Nanobody replacements against a helix-turn-helix domain-containing protein

The target was a helix-turn-helix domain-containing protein, with this sequence: MDIRSRSESSRPDLVSLTEAADQFGVSVKTLRRRIADGTIHGYRVGRLIRVDLDELHDRLLVEIPSVR

The starting nanobody, numbered sequentially along its chain, was: QVQLVETGGGLVQAGGSLRLSCAASGRAFSLSLIAWFRQAPGTEREFVALILRGGTTDYADSVKGRFVISRDNDKNMAYLQMNSLKSEDTAIYYCGAPDASGGGLYSIDKDIEYWGQGTQVTVSS

Backbone model:
Amino acid sequence: MDIRSRSESSRPDLVSLTEAADQFGVSVKTLRRRIADGTIHGYRVGRLIRVDLDELHDRLLVEIPSVR
Amino acid sequence: QVQLVETGGGLVQAGGSLRLSCAASGRAFSLSLIAWFRQAPGTEREFVALILRGGTTDYADSVKGRFVISRDNDKNMAYLQMNSLKSEDTAIYYCGAPDASGGGLYSIDKDIEYWGQGTQVTVSS
């Protein structure tokens, strides 16, 4: 499962709450709660809130080394 | 206290490139994010790009693929490389940063507390 793939030619971008929720196996509501309580940051540009996947990996879930 | 100064604006022909710089001053200050906005006459100020301290970026759709934001945290600088410029890119460009305090949500269009004075970019047809 390679949901964390990035383009080698670009810096990582902020992602939507829906995309982040899908990648982390949680609900959008859970992510909104973690923004509201300060566990992670949300970034609203216009009407949509976006998040930083690297922050989510560090703050929301402890990354477990995967079997190779 | 944070002061921001933009440089690098000017007149450029369509298709050309220009690099804007945003110098942040304020001792031992590392900004959580730096954002660029622009405003053309008769329009509202428009988000262009942002970059977080860790390097994560976001772009307005109208500039994605043409503009590249970067930062140098050691020098307290942010840069906006503008390529393939169009007449529609003519505007005053501002860099801005939020206050470092507060909760988990940044509303980028409302929470910018520190603004530079702006630098004019004019793209001739």

All structures and binding effects here were computed by a predictive model, and none was measured.

The first mutant, p.Asp109Val in CDR3, was predicted to bind much more weakly than the starting design. Asp109 had only grazed target Arg44 and Gly46, yet with valine the model found no reliable complex. Losing a negative charge near the arginine may have mattered, but such light contacts did not explain so large an effect.

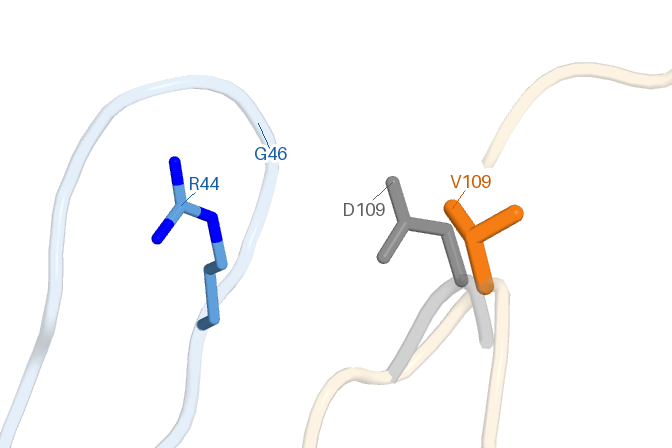
Replacement p.Asp109Val near target Arg44 and Gly46, with the old side chain gray, the new one orange and target residues blue. Dashes in these pictures mark polar contacts in a single prediction; the discussion ignores those that don't recur across predictions.

In CDR2, p.Thr56Ser gave weaker predicted binding. Serine kept the hydroxyl and the hydrogen bond to target Asp52, but lost threonine's packing against target Asp13, Leu14 and Asp52. The missing methyl group may have cost something in this background.

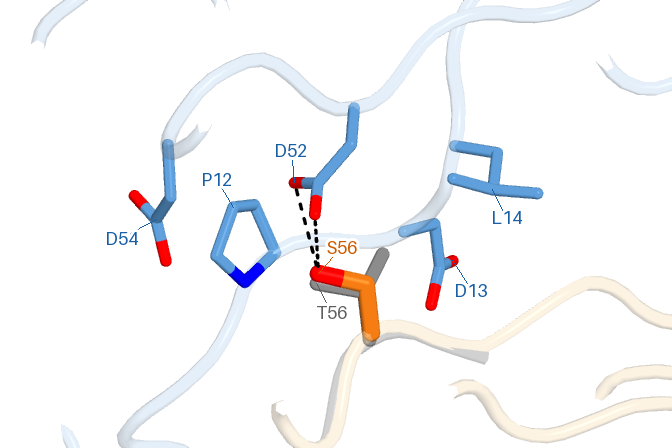
Replacement p.Thr56Ser with target Asp13, Leu14 and Asp52.

A CDR3 mutant combining p.Gly104Ser, p.Leu105Gln, p.Asp109Met and p.Lys110Thr was predicted to bind far more weakly, and could not be placed reliably. Gly104 had paired its backbone with target Gly42, and Leu105 had rested against target Gly42, Arg44 and Ile49, a nonpolar role that glutamine might fill poorly. Asp109 had made only slight contact and Lys110 nothing steady. No single replacement could be blamed.

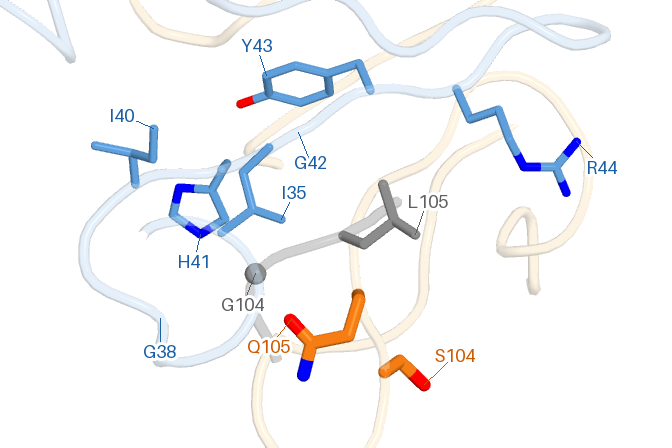
Replacements p.Leu105Gln and p.Gly104Ser, laid onto the earlier pose, with target Ile40 to Arg44.

Together, p.Leu33Val, p.Leu50Phe, p.Gly55Arg and p.Tyr106Phe weakened predicted binding. Val33 in CDR1 scarcely reached target Tyr43, where leucine had packed. In CDR2, Phe50 added target Val45 to its Leu14 contact, while Arg55 only brushed target Arg11. Phe106 in CDR3 kept its backbone bonds but stopped packing on target His41. Binder Thr57 also lost hydrogen bonds to target Pro12 and Asp13, so the cause could have lain in either loop.

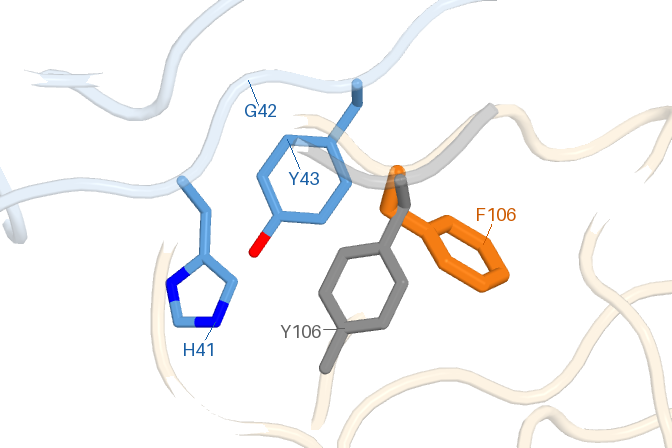
Replacement p.Tyr106Phe with target His41, Gly42 and Tyr43.

With p.Asp58Lys in CDR2, the nanobody was predicted to bind much more weakly. Asp58 had packed on target Leu14 and formed a salt bridge with target Arg50, whereas the mutant had no dependable binding mode. A positive side chain facing that arginine was probably repelled.

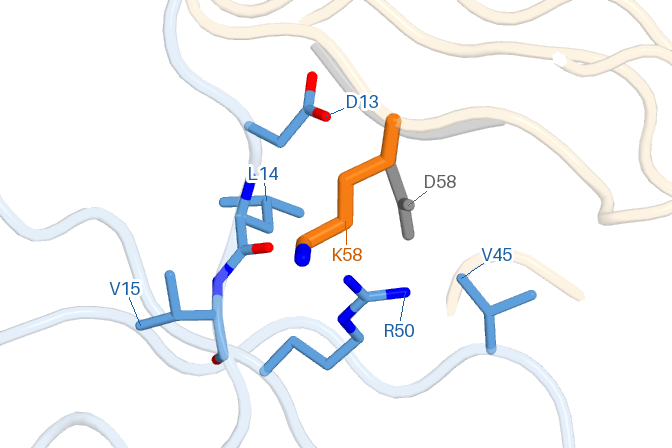
Replacement p.Asp58Lys, laid onto the earlier pose, with target Leu14 and Arg50.

The CDR3 mutant p.Gly104Leu was predicted to bind far more weakly, with no credible complex. Gly104 had hydrogen-bonded to target Gly42, backbone to backbone. Glycine permits close approach and unusual backbone angles, and leucine plausibly denied the loop one or both.

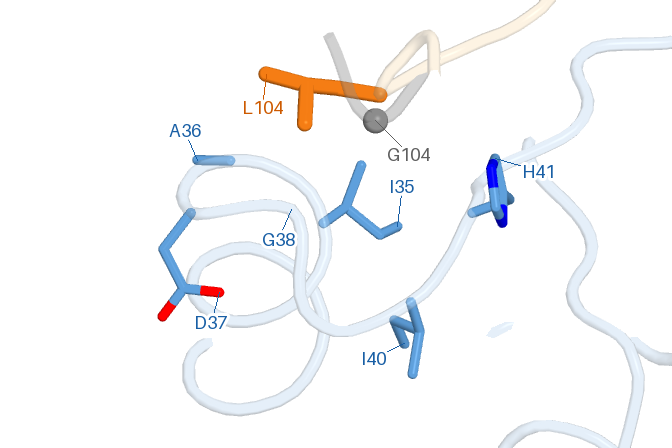
Replacement p.Gly104Leu with target Ile35, Gly38, Ile40 and His41.

On its own, p.Leu33Val was predicted to bind more tightly, and this mutant took over from the starting sequence as the working design. Valine packed on target Tyr43 as leucine had. Elsewhere, binder Gly104 gained a backbone bond to target Ile35, and binder Asp109 packed on target Val45. The shorter side chain may have let CDR3 settle differently.

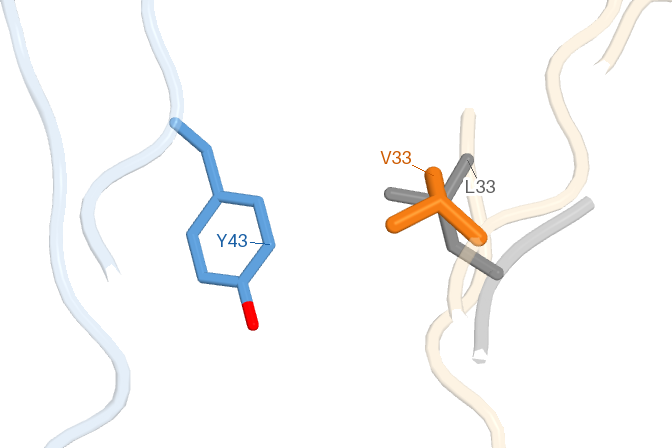
Replacement p.Leu33Val with target Tyr43.

Predicted binding became much weaker with p.Leu50His in CDR2. Binder Leu50 had lain against target Leu14, and the histidine mutant could not be docked with confidence. A polar ring was probably a poor partner for that hydrophobic surface.

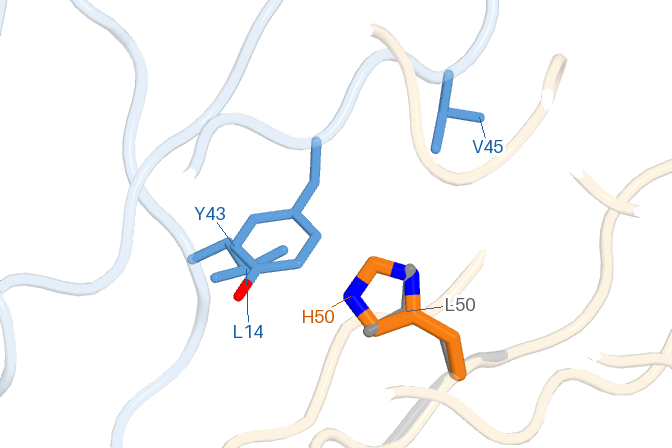
Replacement p.Leu50His, laid onto the earlier pose, with target Leu14, Tyr43 and Val45.

In CDR1, p.Ser30Gly left predicted binding essentially unchanged and was not kept. Neither residue touched the target steadily.

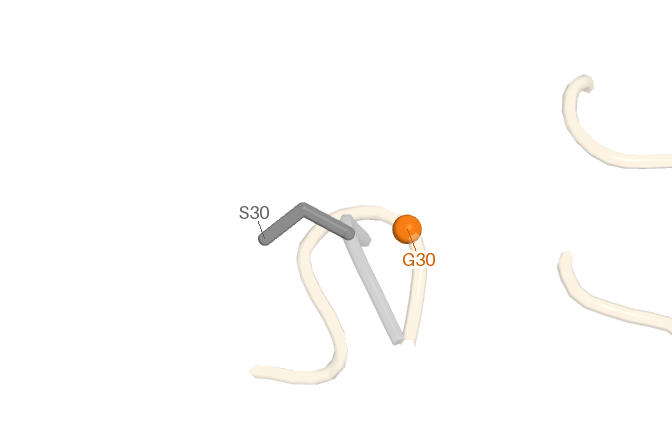
Replacement p.Ser30Gly, with the old binder laid onto the new pose and no target residue close enough to draw.

The mutant carrying p.Asp58Asn, p.Ser101Gly, p.Gly102Arg and p.Ser107Asp was predicted to bind more tightly and became the working design. Asn58 stayed on target Leu14 but gave up the salt bridge to target Arg50, which was therefore dispensable here. In CDR3, Ser107 had hydrogen-bonded to target Arg44, and Asp107 now packed on it and formed a salt bridge. Binder positions 101 and 102 had no steady contact before or after, while binder Thr57 gained packing on target Arg11. The new charge pair was a plausible contributor, though it was never tested alone.

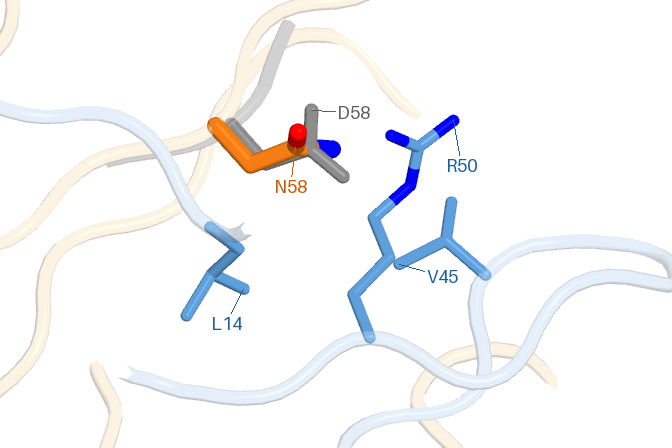
Replacement p.Asp58Asn with target Leu14, Val45 and Arg50.

The CDR3 mutant p.Ala100Leu was predicted to bind more weakly. Neither side chain held a steady target contact, and binder Thr57 lost its packing on target Arg11. Any effect of the added bulk was presumably indirect.

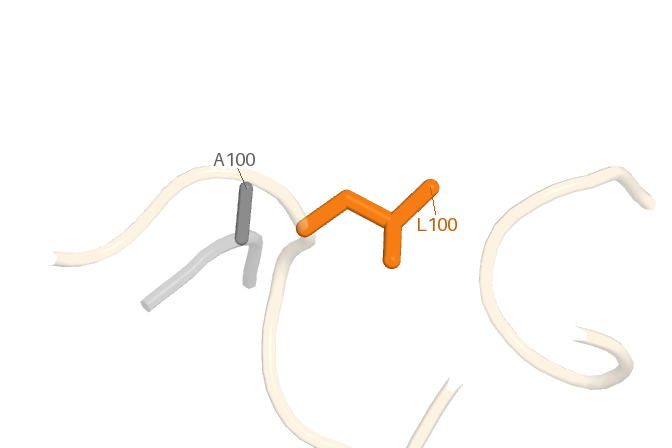
Replacement p.Ala100Leu, with no target residue close enough to draw.

Repeated in the current working design, p.Thr56Ser made little difference to predicted binding and was not adopted. Serine again kept the hydrogen bond to target Asp52 and lost the packing, and binder Leu50 and Thr57 came away from target Leu14 and Arg11, respectively. The earlier penalty thus seemed to depend on the surrounding sequence.

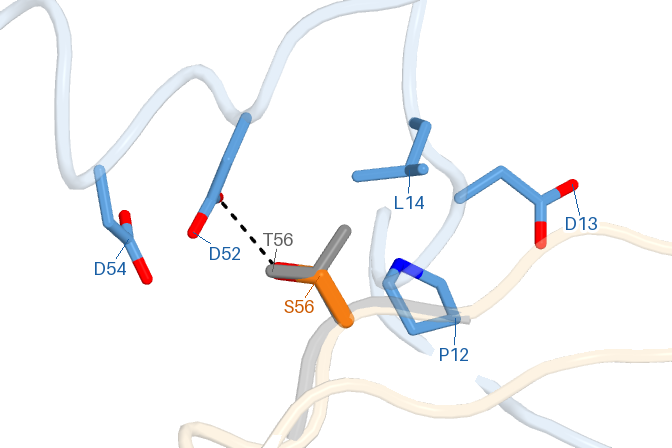
Replacement p.Thr56Ser with target Pro12, Asp13, Leu14 and Asp52.

Much weaker binding was predicted for p.Leu52Trp in CDR2. Binder Leu52 had fitted against target Tyr43 and Asp52, but tryptophan left the model without a convincing complex. Its rigid double ring was probably too large for the space.

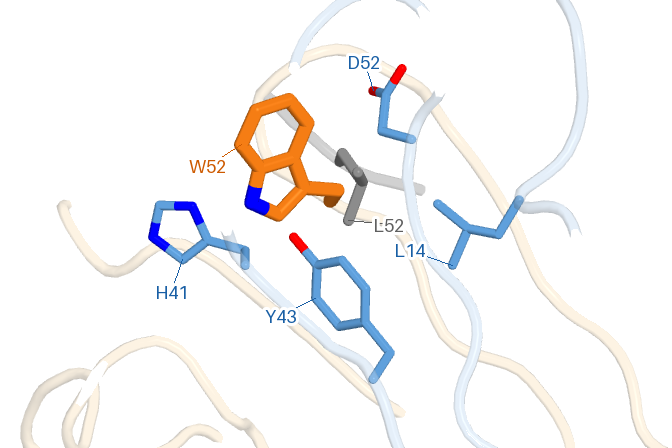
Replacement p.Leu52Trp with target Leu14, His41, Tyr43 and Asp52.

Near the start of CDR3, p.Pro98Met was predicted to tighten binding and was carried into the working design. Neither residue contacted the target steadily, but the backbones of binder Ala100, Gly101 and Gly103 gained hydrogen bonds to target His41. Further along, binder Tyr106 stopped packing on target Tyr43, Ile108 stopped packing on target Arg44, and Asp109 lost a hydrogen bond to target Gly46. Removing proline's constraint may have freed the loop to close around the histidine.

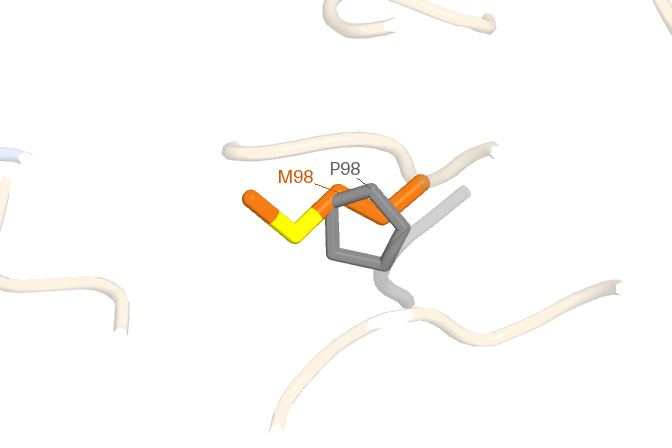
Replacement p.Pro98Met, with no target residue close enough to draw.

The combination of p.Leu50Gly, p.Gly55Leu, p.Tyr106Gly and p.Ile108Thr was predicted to bind far more weakly, and yielded no trustworthy placement. Binder Leu50 had covered target Leu14, and Gly55 had only skimmed target Arg11 and Pro12. Tyr106 had packed on target His41 and paired with the backbone of target Gly42 and Arg44, and Ile108 had also paired with Arg44. The two glycines removed packing surface and may have loosened the loops, but individual effects could not be separated.

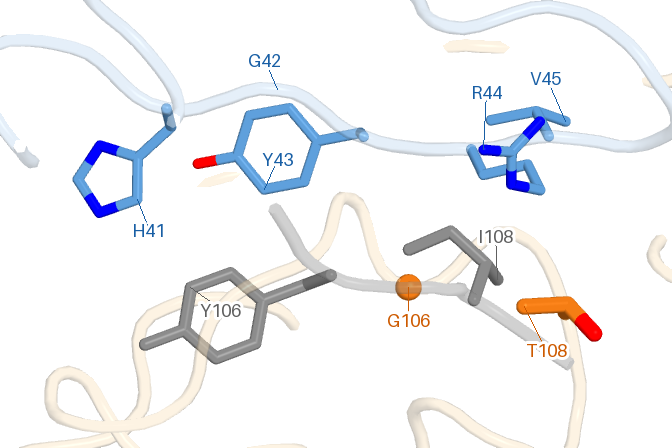
Replacements p.Tyr106Gly and p.Ile108Thr, laid onto the earlier pose, with target His41 to Val45.

In CDR2, p.Gly55His was predicted to bind about as tightly as the working design, which stayed in place. Histidine only brushed target Pro12, and binder Thr57 lost its packing on target Arg11. This peripheral position apparently had room for a ring but little use for one.

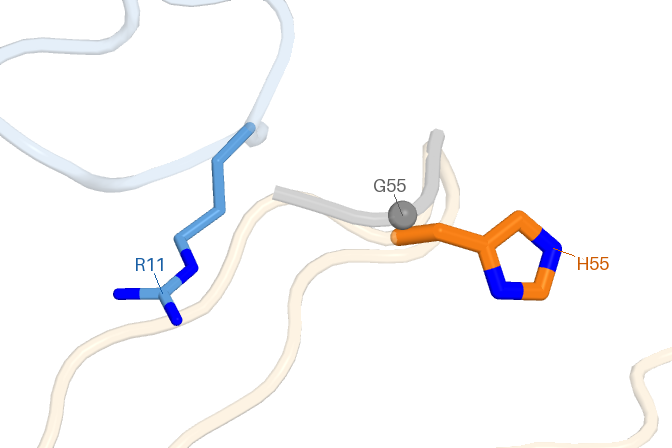
Replacement p.Gly55His with target Arg11.

Predicted binding also held roughly level with p.Thr56Gly, and threonine was retained. Glycine lost the hydrogen bond to target Asp52 and only grazed target Pro12 and Leu14. Binder Leu52 took over packing on target Leu14 from Leu50, which may have compensated. Despite its contacts, the Thr56 side chain was not essential in this background.

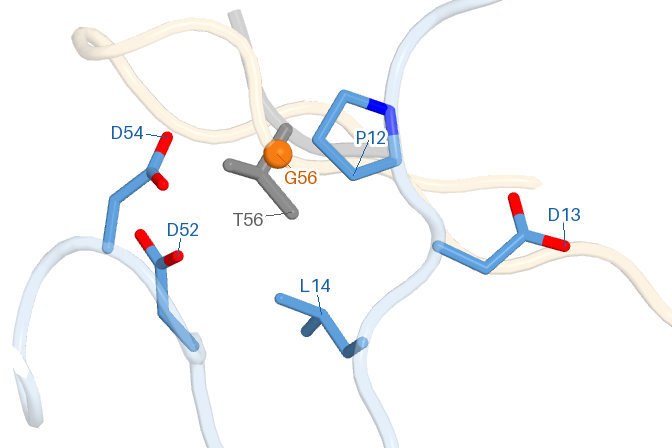
Replacement p.Thr56Gly with target Pro12, Asp13, Leu14 and Asp52.

The CDR3 mutant p.Gly101Thr showed no clear change in predicted binding and was not kept. Binder positions 101 and 103 lost their backbone bonds to target His41 while binder Arg102 gained one, suggesting that the loop could hold the histidine in more than one way.

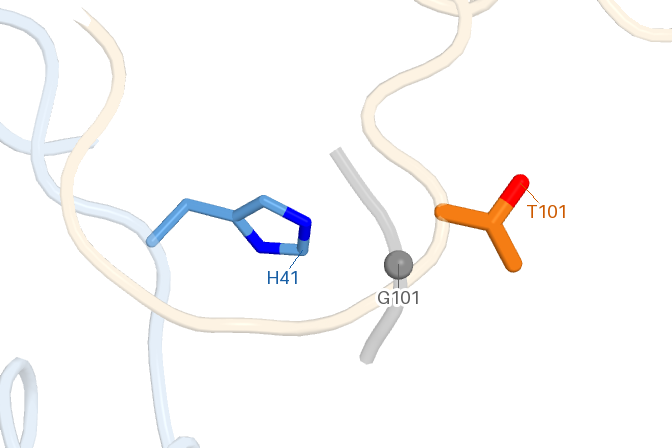
Replacement p.Gly101Thr with target His41.

The best design carried p.Leu33Val, p.Asp58Asn, p.Pro98Met, p.Ser101Gly, p.Gly102Arg and p.Ser107Asp. It had a confidently modelled interface and was predicted to bind much more tightly than the starting nanobody. Its sequence was: QVQLVETGGGLVQAGGSLRLSCAASGRAFSLSVIAWFRQAPGTEREFVALILRGGTTNYADSVKGRFVISRDNDKNMAYLQMNSLKSEDTAIYYCGAMDAGRGGLYDIDKDIEYWGQGTQVTVSS

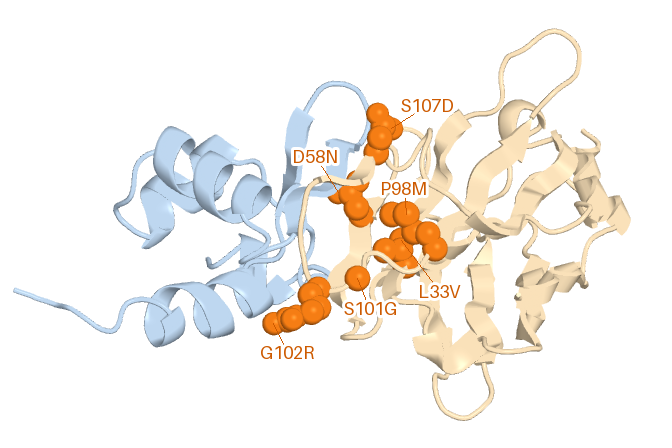
The final complex, with the target pale blue, the binder pale orange and side chains that differ from the start as orange spheres.

Overall, the predictions favored a CDR3 whose backbone paired with the target strand, through binder Gly104, Tyr106 and Ile108 against target Gly42 and Arg44. They favored glycine at binder position 104 and aspartate at 109, and the best design kept Leu105 against target Ile49 and Tyr106 against target His41. Methionine in place of binder Pro98, with a small residue at 100, suited the loop's approach to that histidine. Aspartate at binder position 107 complemented target Arg44, although its own contribution remained uncertain.

On the other side of the interface, the predictions favored moderately sized hydrophobic side chains: valine at binder position 33, and leucine at 50 and 52 against target Leu14 and Tyr43. Binder Thr57 supplied backbone bonds to target Pro12 and Leu14, and the untested framework residues Phe47 and Lys64 met target Val45 and Asp13. Binder position 58 accepted aspartate or asparagine, while 30, 55, 101 and, in the later designs, 56 showed some tolerance. The predictions argued against bulk at binder positions 52, 100 and 104, histidine at 50, valine at 109, and a positive charge at 58 facing target Arg50.